# Nanobody swaps against the 3-isopropylmalate dehydratase small subunit

An arginine on a helix marks the binding site on this target, the small subunit of 3-isopropylmalate dehydratase from Eubacteriales. Further helices and a short loop lie nearby. The structures and changes in binding described here were all predicted, and none was measured.

Target sequence: MIIKTQLKGKVHKFGDDITADYIFAGKHRAKAENVLDLKDYVFNEIRPGFAKTVTQGDILVAGENFGLGSSREHATTLIKALGIEAILAKSFARIFYRNCINIGLPVIECETDLINESDIIIVDLKKGTVNDLSTNQSMNFRPVPESLWQILECGGLVNYLKKIGEEG

Starting nanobody: QVQLQESGGGLVQAGGSLRLSCAASGSLSNILVMGWYRQAPGKEREFVAAIDSDGEPLYADSVKGRFTISRDNAKNTVYLQMNSLKPEDTAVYYCAVLKQEEKVYFYWGQGTQVTVSS

Folding the sequences together gives this model.
């Protein structure tokens, strides 16, 4: 469960129109009984070996329409399982965005053109800032609203719903 | 303001089935999920099931495989089909609506009693 307001990590940058199948191709689903054992196949179709390049705390950065065609809930779970702590993109497919919130993976709409592969960035979710330590540039995005923050602090909507019942 | 009306509770023998309904009315914009909680005598209220606006269900581990949540968006109604009922399912079942606005708001029904006899 992650309750940090600032995230710091290395950027893995992708382009526009990244589909759910590009994130996790369905042909790999049968290779393990436990879905989390499939994390090594994340992005394997467009960036072979991607999983081995990820360190806990790293951040995905992409262009328009991240997560297109997302009826597969496992893509978001597998991204988080690799250690990715946030995704920044110009826009997200609606269902993909919601699936990330359900599991407590921050998804941020912002301008991403100035953020480069392998940059080290700091994302402040409450202030709505991205500081790129590799380029000394900074940019703003709409801060995470309090209602979404309440959910993310719990590690996502599933955990939030369980917690509310116990508090009542 | 959201008003919630539960129905479908009652007495049933172990192994039996019941179907709960909850009709929502009032201000229904920005609903994140609709769902069910339950509270047995002397216990804390616990999450049972929820369903989001896309129809994706979430279940507590204790009810997975036995309970099914669904919704009828045209009627703003959520259903809980409870199969293979056990005495430990005995509780007051509360319908809930979670709205996401400037903060998260919960709305609760008055509850419907489910009693499962052995």

Numbering runs sequentially along each chain rather than by an antibody scheme. At the start, the nanobody's CDR2 met that arginine, target Arg98, while its CDR3 and framework lay along the target from Ser147 onward. Each trial was made on, and compared with, the best design so far, called the working design. Swapped residues always belong to the nanobody.

## Trial 1: A50E/F106H

A50E in CDR2 with F106H in CDR3 was predicted to destabilize the complex severely. Ala50 had grazed target Leu161, and Phe106 had packed against target Ile164. The variant gave no reliable pose, but both swaps put polar groups beside hydrocarbon side chains, which probably offered little in return for displaced water.

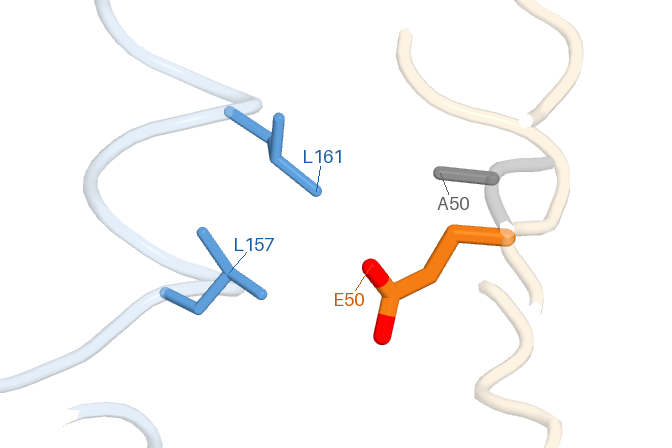
A50E near target Leu157 and Leu161, with the old side chain gray, the new one orange and target residues blue. Dashes in these pictures mark polar contacts in a single prediction; the text goes by what most predictions agree on, which may be fewer bonds.

## Trial 2: V33M/V104H

V33M in CDR1 with V104H in CDR3 left predicted binding about level. Met33 packed against target Leu157, which valine had only brushed. His104 hydrogen-bonded to target Tyr160 and reached Ile151, but gave up valine's hold on Gln150. Nanobody Leu98 and Glu101 also lost contacts, so gains and losses may have cancelled.

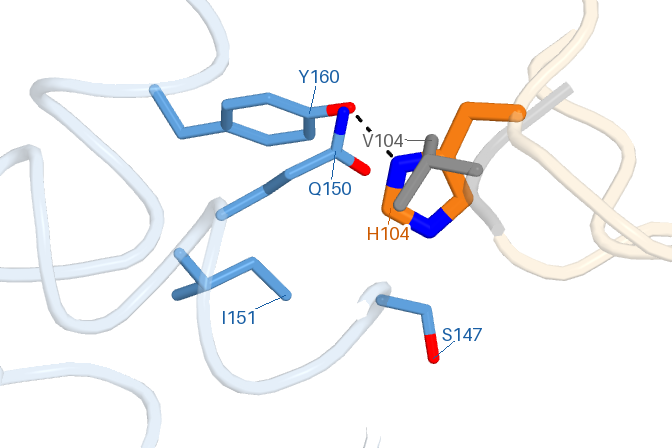
V104H with target Ser147, Gln150, Ile151 and Tyr160.

## Trial 3: S53P/Q100N

S53P in CDR2 with Q100N in CDR3 made little difference to the prediction. Proline dropped serine's hydrogen bond to target Arg98, while the shorter Asn100 still bonded to target Ser147. Nanobody Glu101 lost its backbone bond to that serine. Neither lost bond seemed essential.

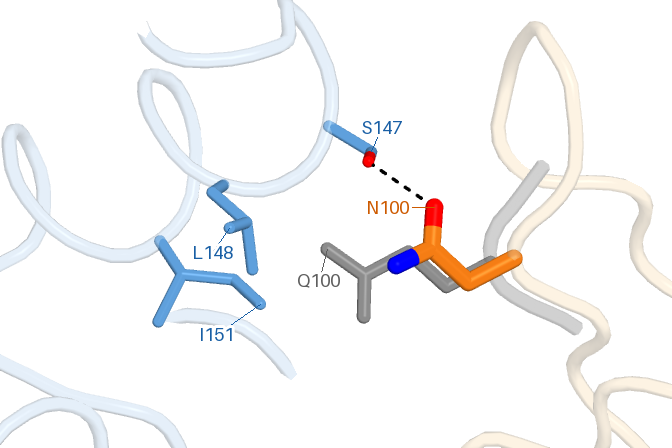
Q100N with target Ser147, Leu148 and Ile151.

## Trial 4: S53Y

Predicted binding was weaker with S53Y in CDR2. Serine had hydrogen-bonded to target Arg98, and the tyrosine variant could not be placed with confidence. The large ring may have fitted poorly in this binding orientation.

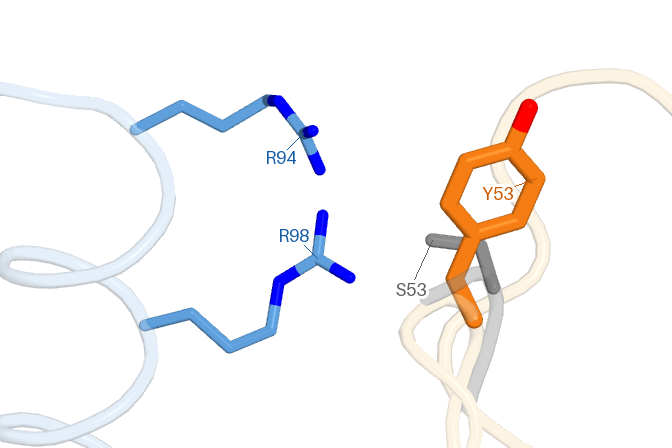
S53Y beside target Arg94 and Arg98.

## Trial 5: E102Y

E102Y in CDR3 came out behind in the prediction. The glutamate had only skimmed target Glu146 and Ser147, and the variant had no dependable pose, so the contacts did not explain the loss.

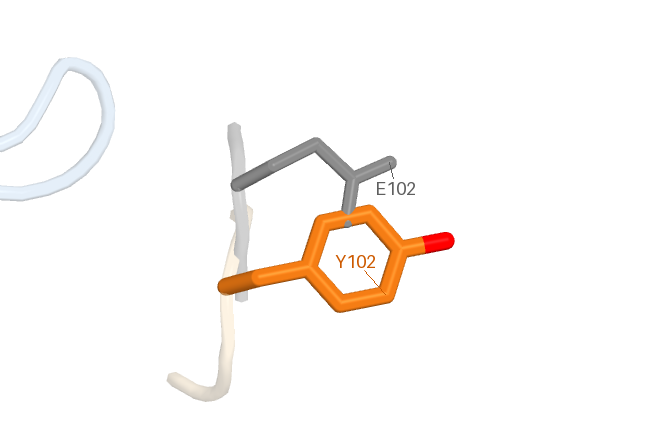
E102Y, with no target residue close enough to be drawn.

## Trial 6: D54P/L98Y

D54P in CDR2 with L98Y in CDR3 was expected to reduce affinity. Asp54 had formed salt bridges with target Arg94 and Arg98, and nanobody Leu98 had rested on target Tyr160. No trustworthy pose emerged. Lost charge pairing, a stiffened loop or crowding by the new ring could each have contributed.

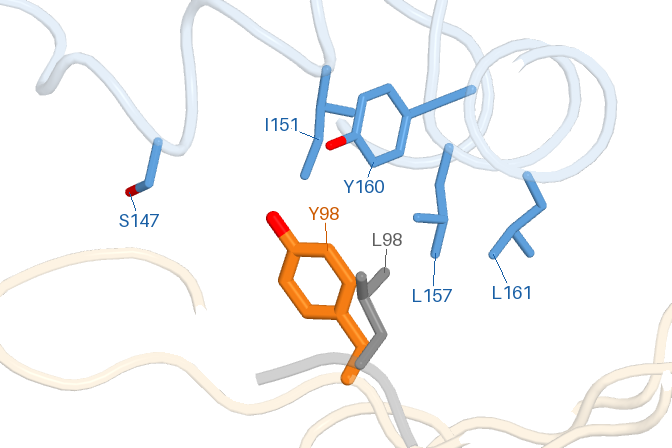
L98Y, laid onto the earlier design's pose, near target Leu157, Tyr160 and Leu161.

## Trial 7: L32Q/E102Y

L32Q in CDR1 with E102Y in CDR3 was predicted to strengthen binding, and the variant became the working design. Leu32 had lightly touched target Ile151 and Leu157. Gln32 instead lay against target Arg98 and hydrogen-bonded to it, as suits an amide beside a guanidinium group. Tyr102 only grazed target Arg94, Pro145 and Leu148.

The pose shifted, bringing nanobody Tyr37, Leu58 and Gln100 against target Ile164, Lys162 and Arg98, respectively, while CDR3 let go of target Gln150. Since E102Y alone had fared worse, Gln32 probably mattered, although it was never tried separately.

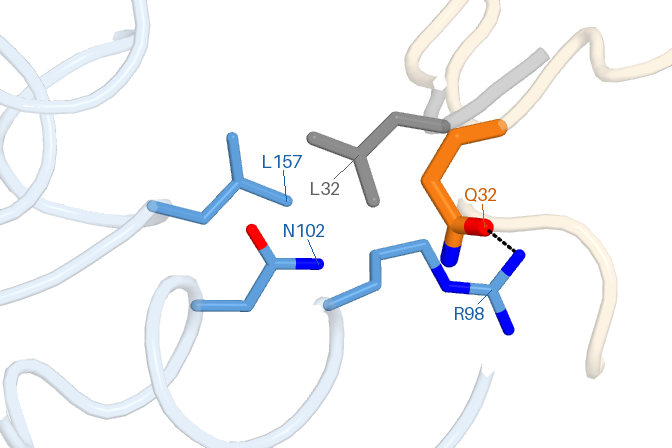
L32Q with target Arg98, Asn102 and Leu157, the old binder laid onto the new pose.

## Trial 8: L58D

L58D in CDR2 was predicted to weaken binding. Leucine had packed against target Val158 and Lys162, and the aspartate variant found no convincing pose. Despite the lysine's positive charge, this spot seemed to need a hydrocarbon side chain.

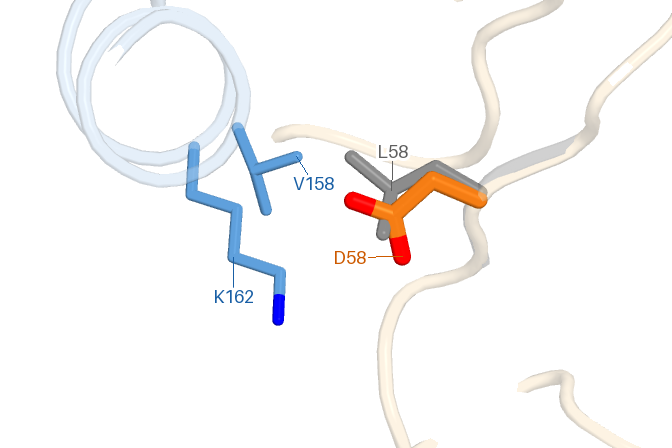
L58D, laid onto the earlier design's pose, beside target Val158 and Lys162.

## Trial 9: F106W

F106W in CDR3 came out ahead in the prediction and was kept. Phenylalanine had packed only on target Ile164. Tryptophan also covered target Tyr160 and Leu161 and hydrogen-bonded to Tyr160. Its broad ring, with a hydrogen-bond donor on one edge, apparently matched this largely hydrophobic patch.

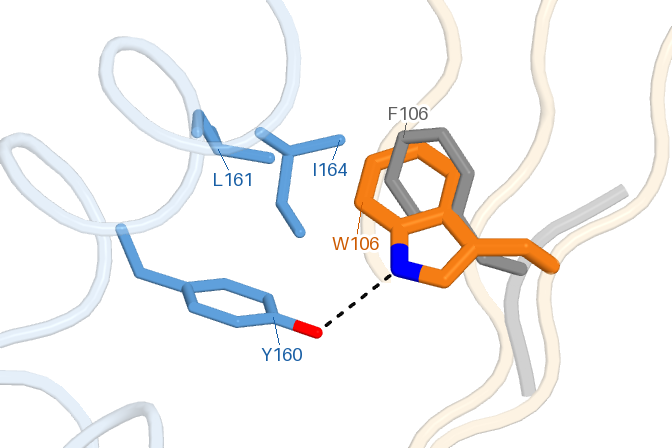
F106W with target Tyr160, Leu161 and Ile164.

## Trial 10: N30D/S53Y

With N30D in CDR1 and S53Y in CDR2, predicted binding was essentially unchanged. Neither original residue had a stable target contact at this stage. Asp30 formed a salt bridge with target Arg94, whereas Tyr53 found no lasting partner.

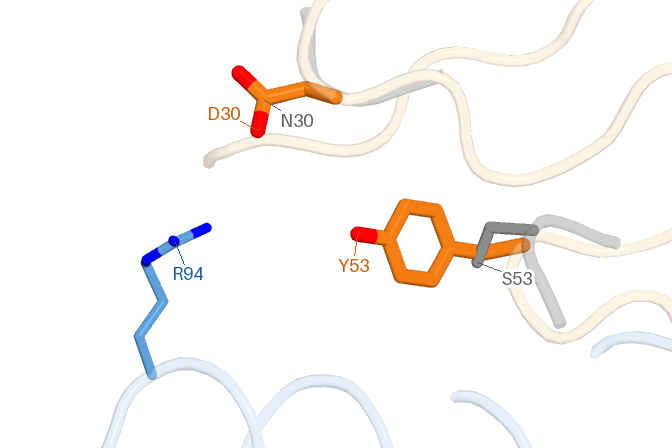
N30D/S53Y with target Arg94.

## Trial 11: N30D

N30D alone in CDR1 also drew level with the working design in the prediction. The salt bridge to target Arg94 appeared again, where asparagine had made no steady contact. Water competes for both charges in such a pair, which may explain why it added so little.

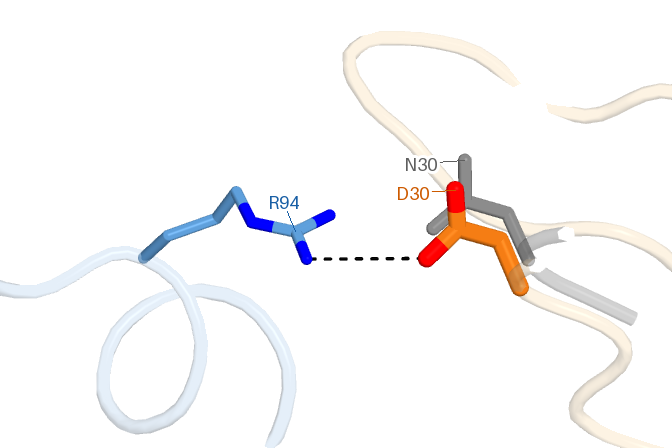
N30D beside target Arg94.

## Trial 12: Q100L/K103E

Q100L/K103E, both in CDR3, was predicted to stabilize the complex and was carried forward. Gln100 had packed on target Arg98 and Leu148 and hydrogen-bonded to target Asn102. Leucine traded these for hydrophobic packing on target Ile101. Glu103 settled against target Pro145, whereas lysine had just brushed Ser147.

Nanobody Tyr102 now packed on target Arg142 and Pro145 and bonded to the backbone of Pro143. The gain may have come from reseating CDR3 as a whole, and neither swap could be credited alone.

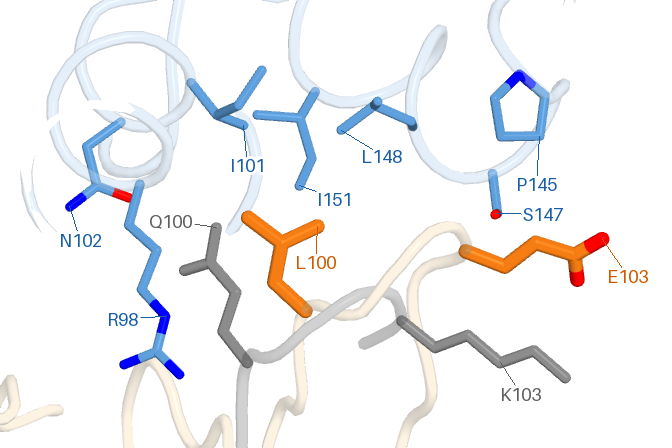
Q100L/K103E with target residues including Arg98, Ile101, Asn102 and Pro145.

## Trial 13: S53Y

On this background, S53Y in CDR2 was expected to enhance affinity, and it entered the working design. Serine had no steady partner, but tyrosine packed against target Arg98 and hydrogen-bonded to both the side chain and backbone of target Asn99. Nanobody Ile31 and Gln32 gained bonds to Arg98, and Val33 packed on target Leu157.

The same swap had been unfavorable in trial 4 and apparently neutral in trial 10. The intervening changes had probably brought the ring within reach of suitable partners.

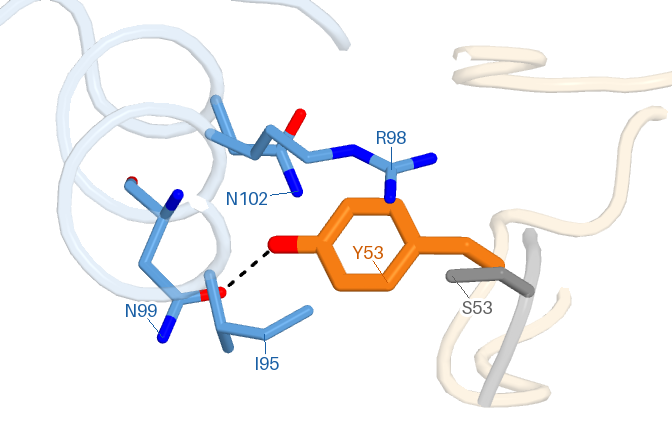
S53Y with target Ile95, Arg98, Asn99 and Asn102.

## Trial 14: Y53W/V104L

Y53W in CDR2 with V104L in CDR3 fell far behind in the prediction. Trp53 packed on target Ile95 and Arg98 but lacked tyrosine's hydrogen bonds to Asn99. Leu104 kept valine's contacts with target Ser147, Leu148 and Ile151 and added Tyr160. However, nanobody Leu98 came off Tyr160, and Tyr37 came off target Ile164. The lost bonds, extra bulk displacing neighbors, or both may have been responsible.

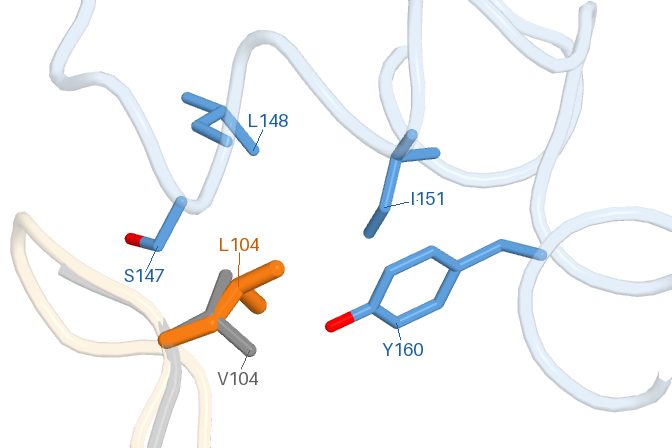
V104L with target Ser147, Leu148, Ile151 and Tyr160.

## Trial 15: D54T/L58I

Predicted binding was stronger with D54T/L58I in CDR2, and both swaps were retained. Asp54, by then salt-bridged to target Arg72, gave way to a threonine that only grazed target Asn99. Ile58 kept the packing on target Val158 but not on Lys162. Nanobody Tyr53 gained a bond to the backbone of target Ile95, hinting at a better-seated loop, though the contacts only partly explained the gain.

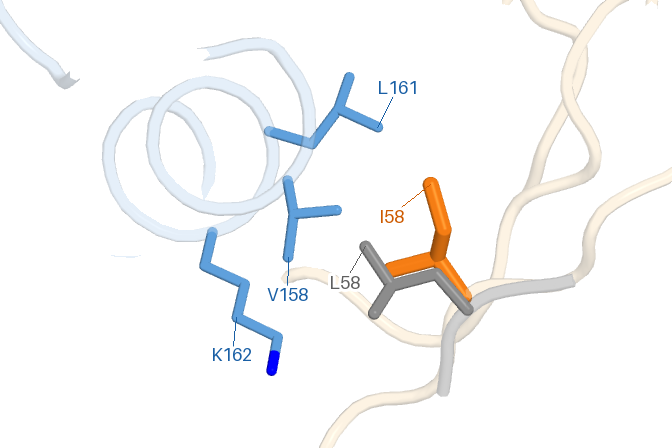
L58I with target Val158, Leu161 and Lys162.

## Trial 16: V33T/L100F

V33T in CDR1 with L100F in CDR3 was predicted to weaken binding sharply. Thr33 held target Leu157 but lost Leu161. Phe100 kept target Tyr97 and Ile101 and reached Leu148, but lost leucine's packing on Arg98 and backbone bond to Arg94. Nanobody Val104 also lost Leu148 and Ile151. The ring may have crowded it out, and threonine's hydroxyl may have sat poorly among leucines.

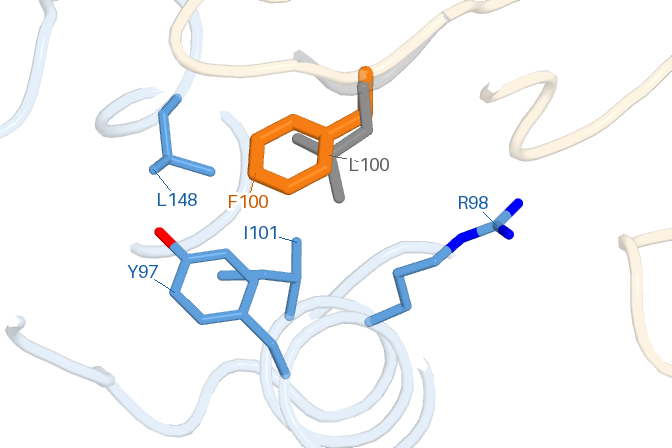
L100F with target Tyr97, Arg98, Ile101 and Leu148.

## The final design and what the target favors

The best design overall came from trial 15 and carried L32Q/S53Y/D54T/L58I/Q100L/E102Y/K103E/F106W. Its predicted binding was far stronger than the starting nanobody's, and its interface was modelled with confidence.

Final nanobody: QVQLQESGGGLVQAGGSLRLSCAASGSLSNIQVMGWYRQAPGKEREFVAAIDYTGEPIYADSVKGRFTISRDNAKNTVYLQMNSLKPEDTAVYYCAVLKLEYEVYWYWGQGTQVTVSS

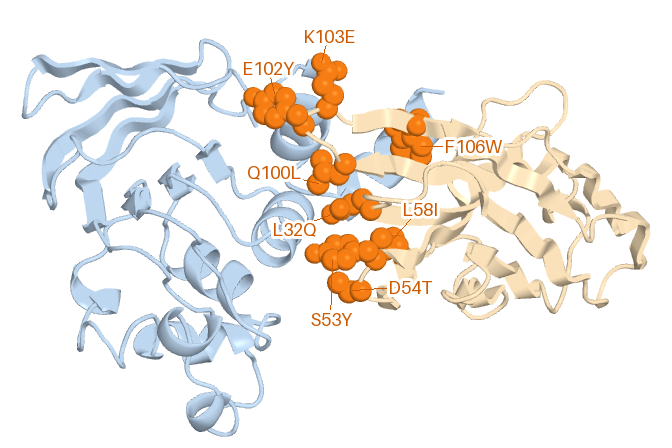
The whole final complex, with the target pale blue, the binder pale orange and the side chains that differ from the start as orange spheres.

Around target Arg98, Asn99 and Asn102, the predictions favored neutral side chains that both pack and hydrogen-bond: nanobody Gln32 and, once the pose suited it, Tyr53. On target Tyr160, Leu161 and Ile164, they favored tryptophan at position 106, alongside nanobody Leu98 and framework Tyr37 and Phe47. The best design placed aliphatic side chains at positions 33, 58, 100 and 104, against target Leu157, Val158, Ile101 and Ile151, respectively. Nanobody Tyr102 and Glu103 covered the target loop around Pro145.

The predictions argued against aspartate at 58 and, less certainly because the swaps came in pairs, against polar residues at 33, 50 and 106. The same caution applied to enlarging Tyr53, Leu98, Leu100 or Val104. Salt bridges earned little, since adding one at position 30 made no clear difference and the best design did without the one at 54.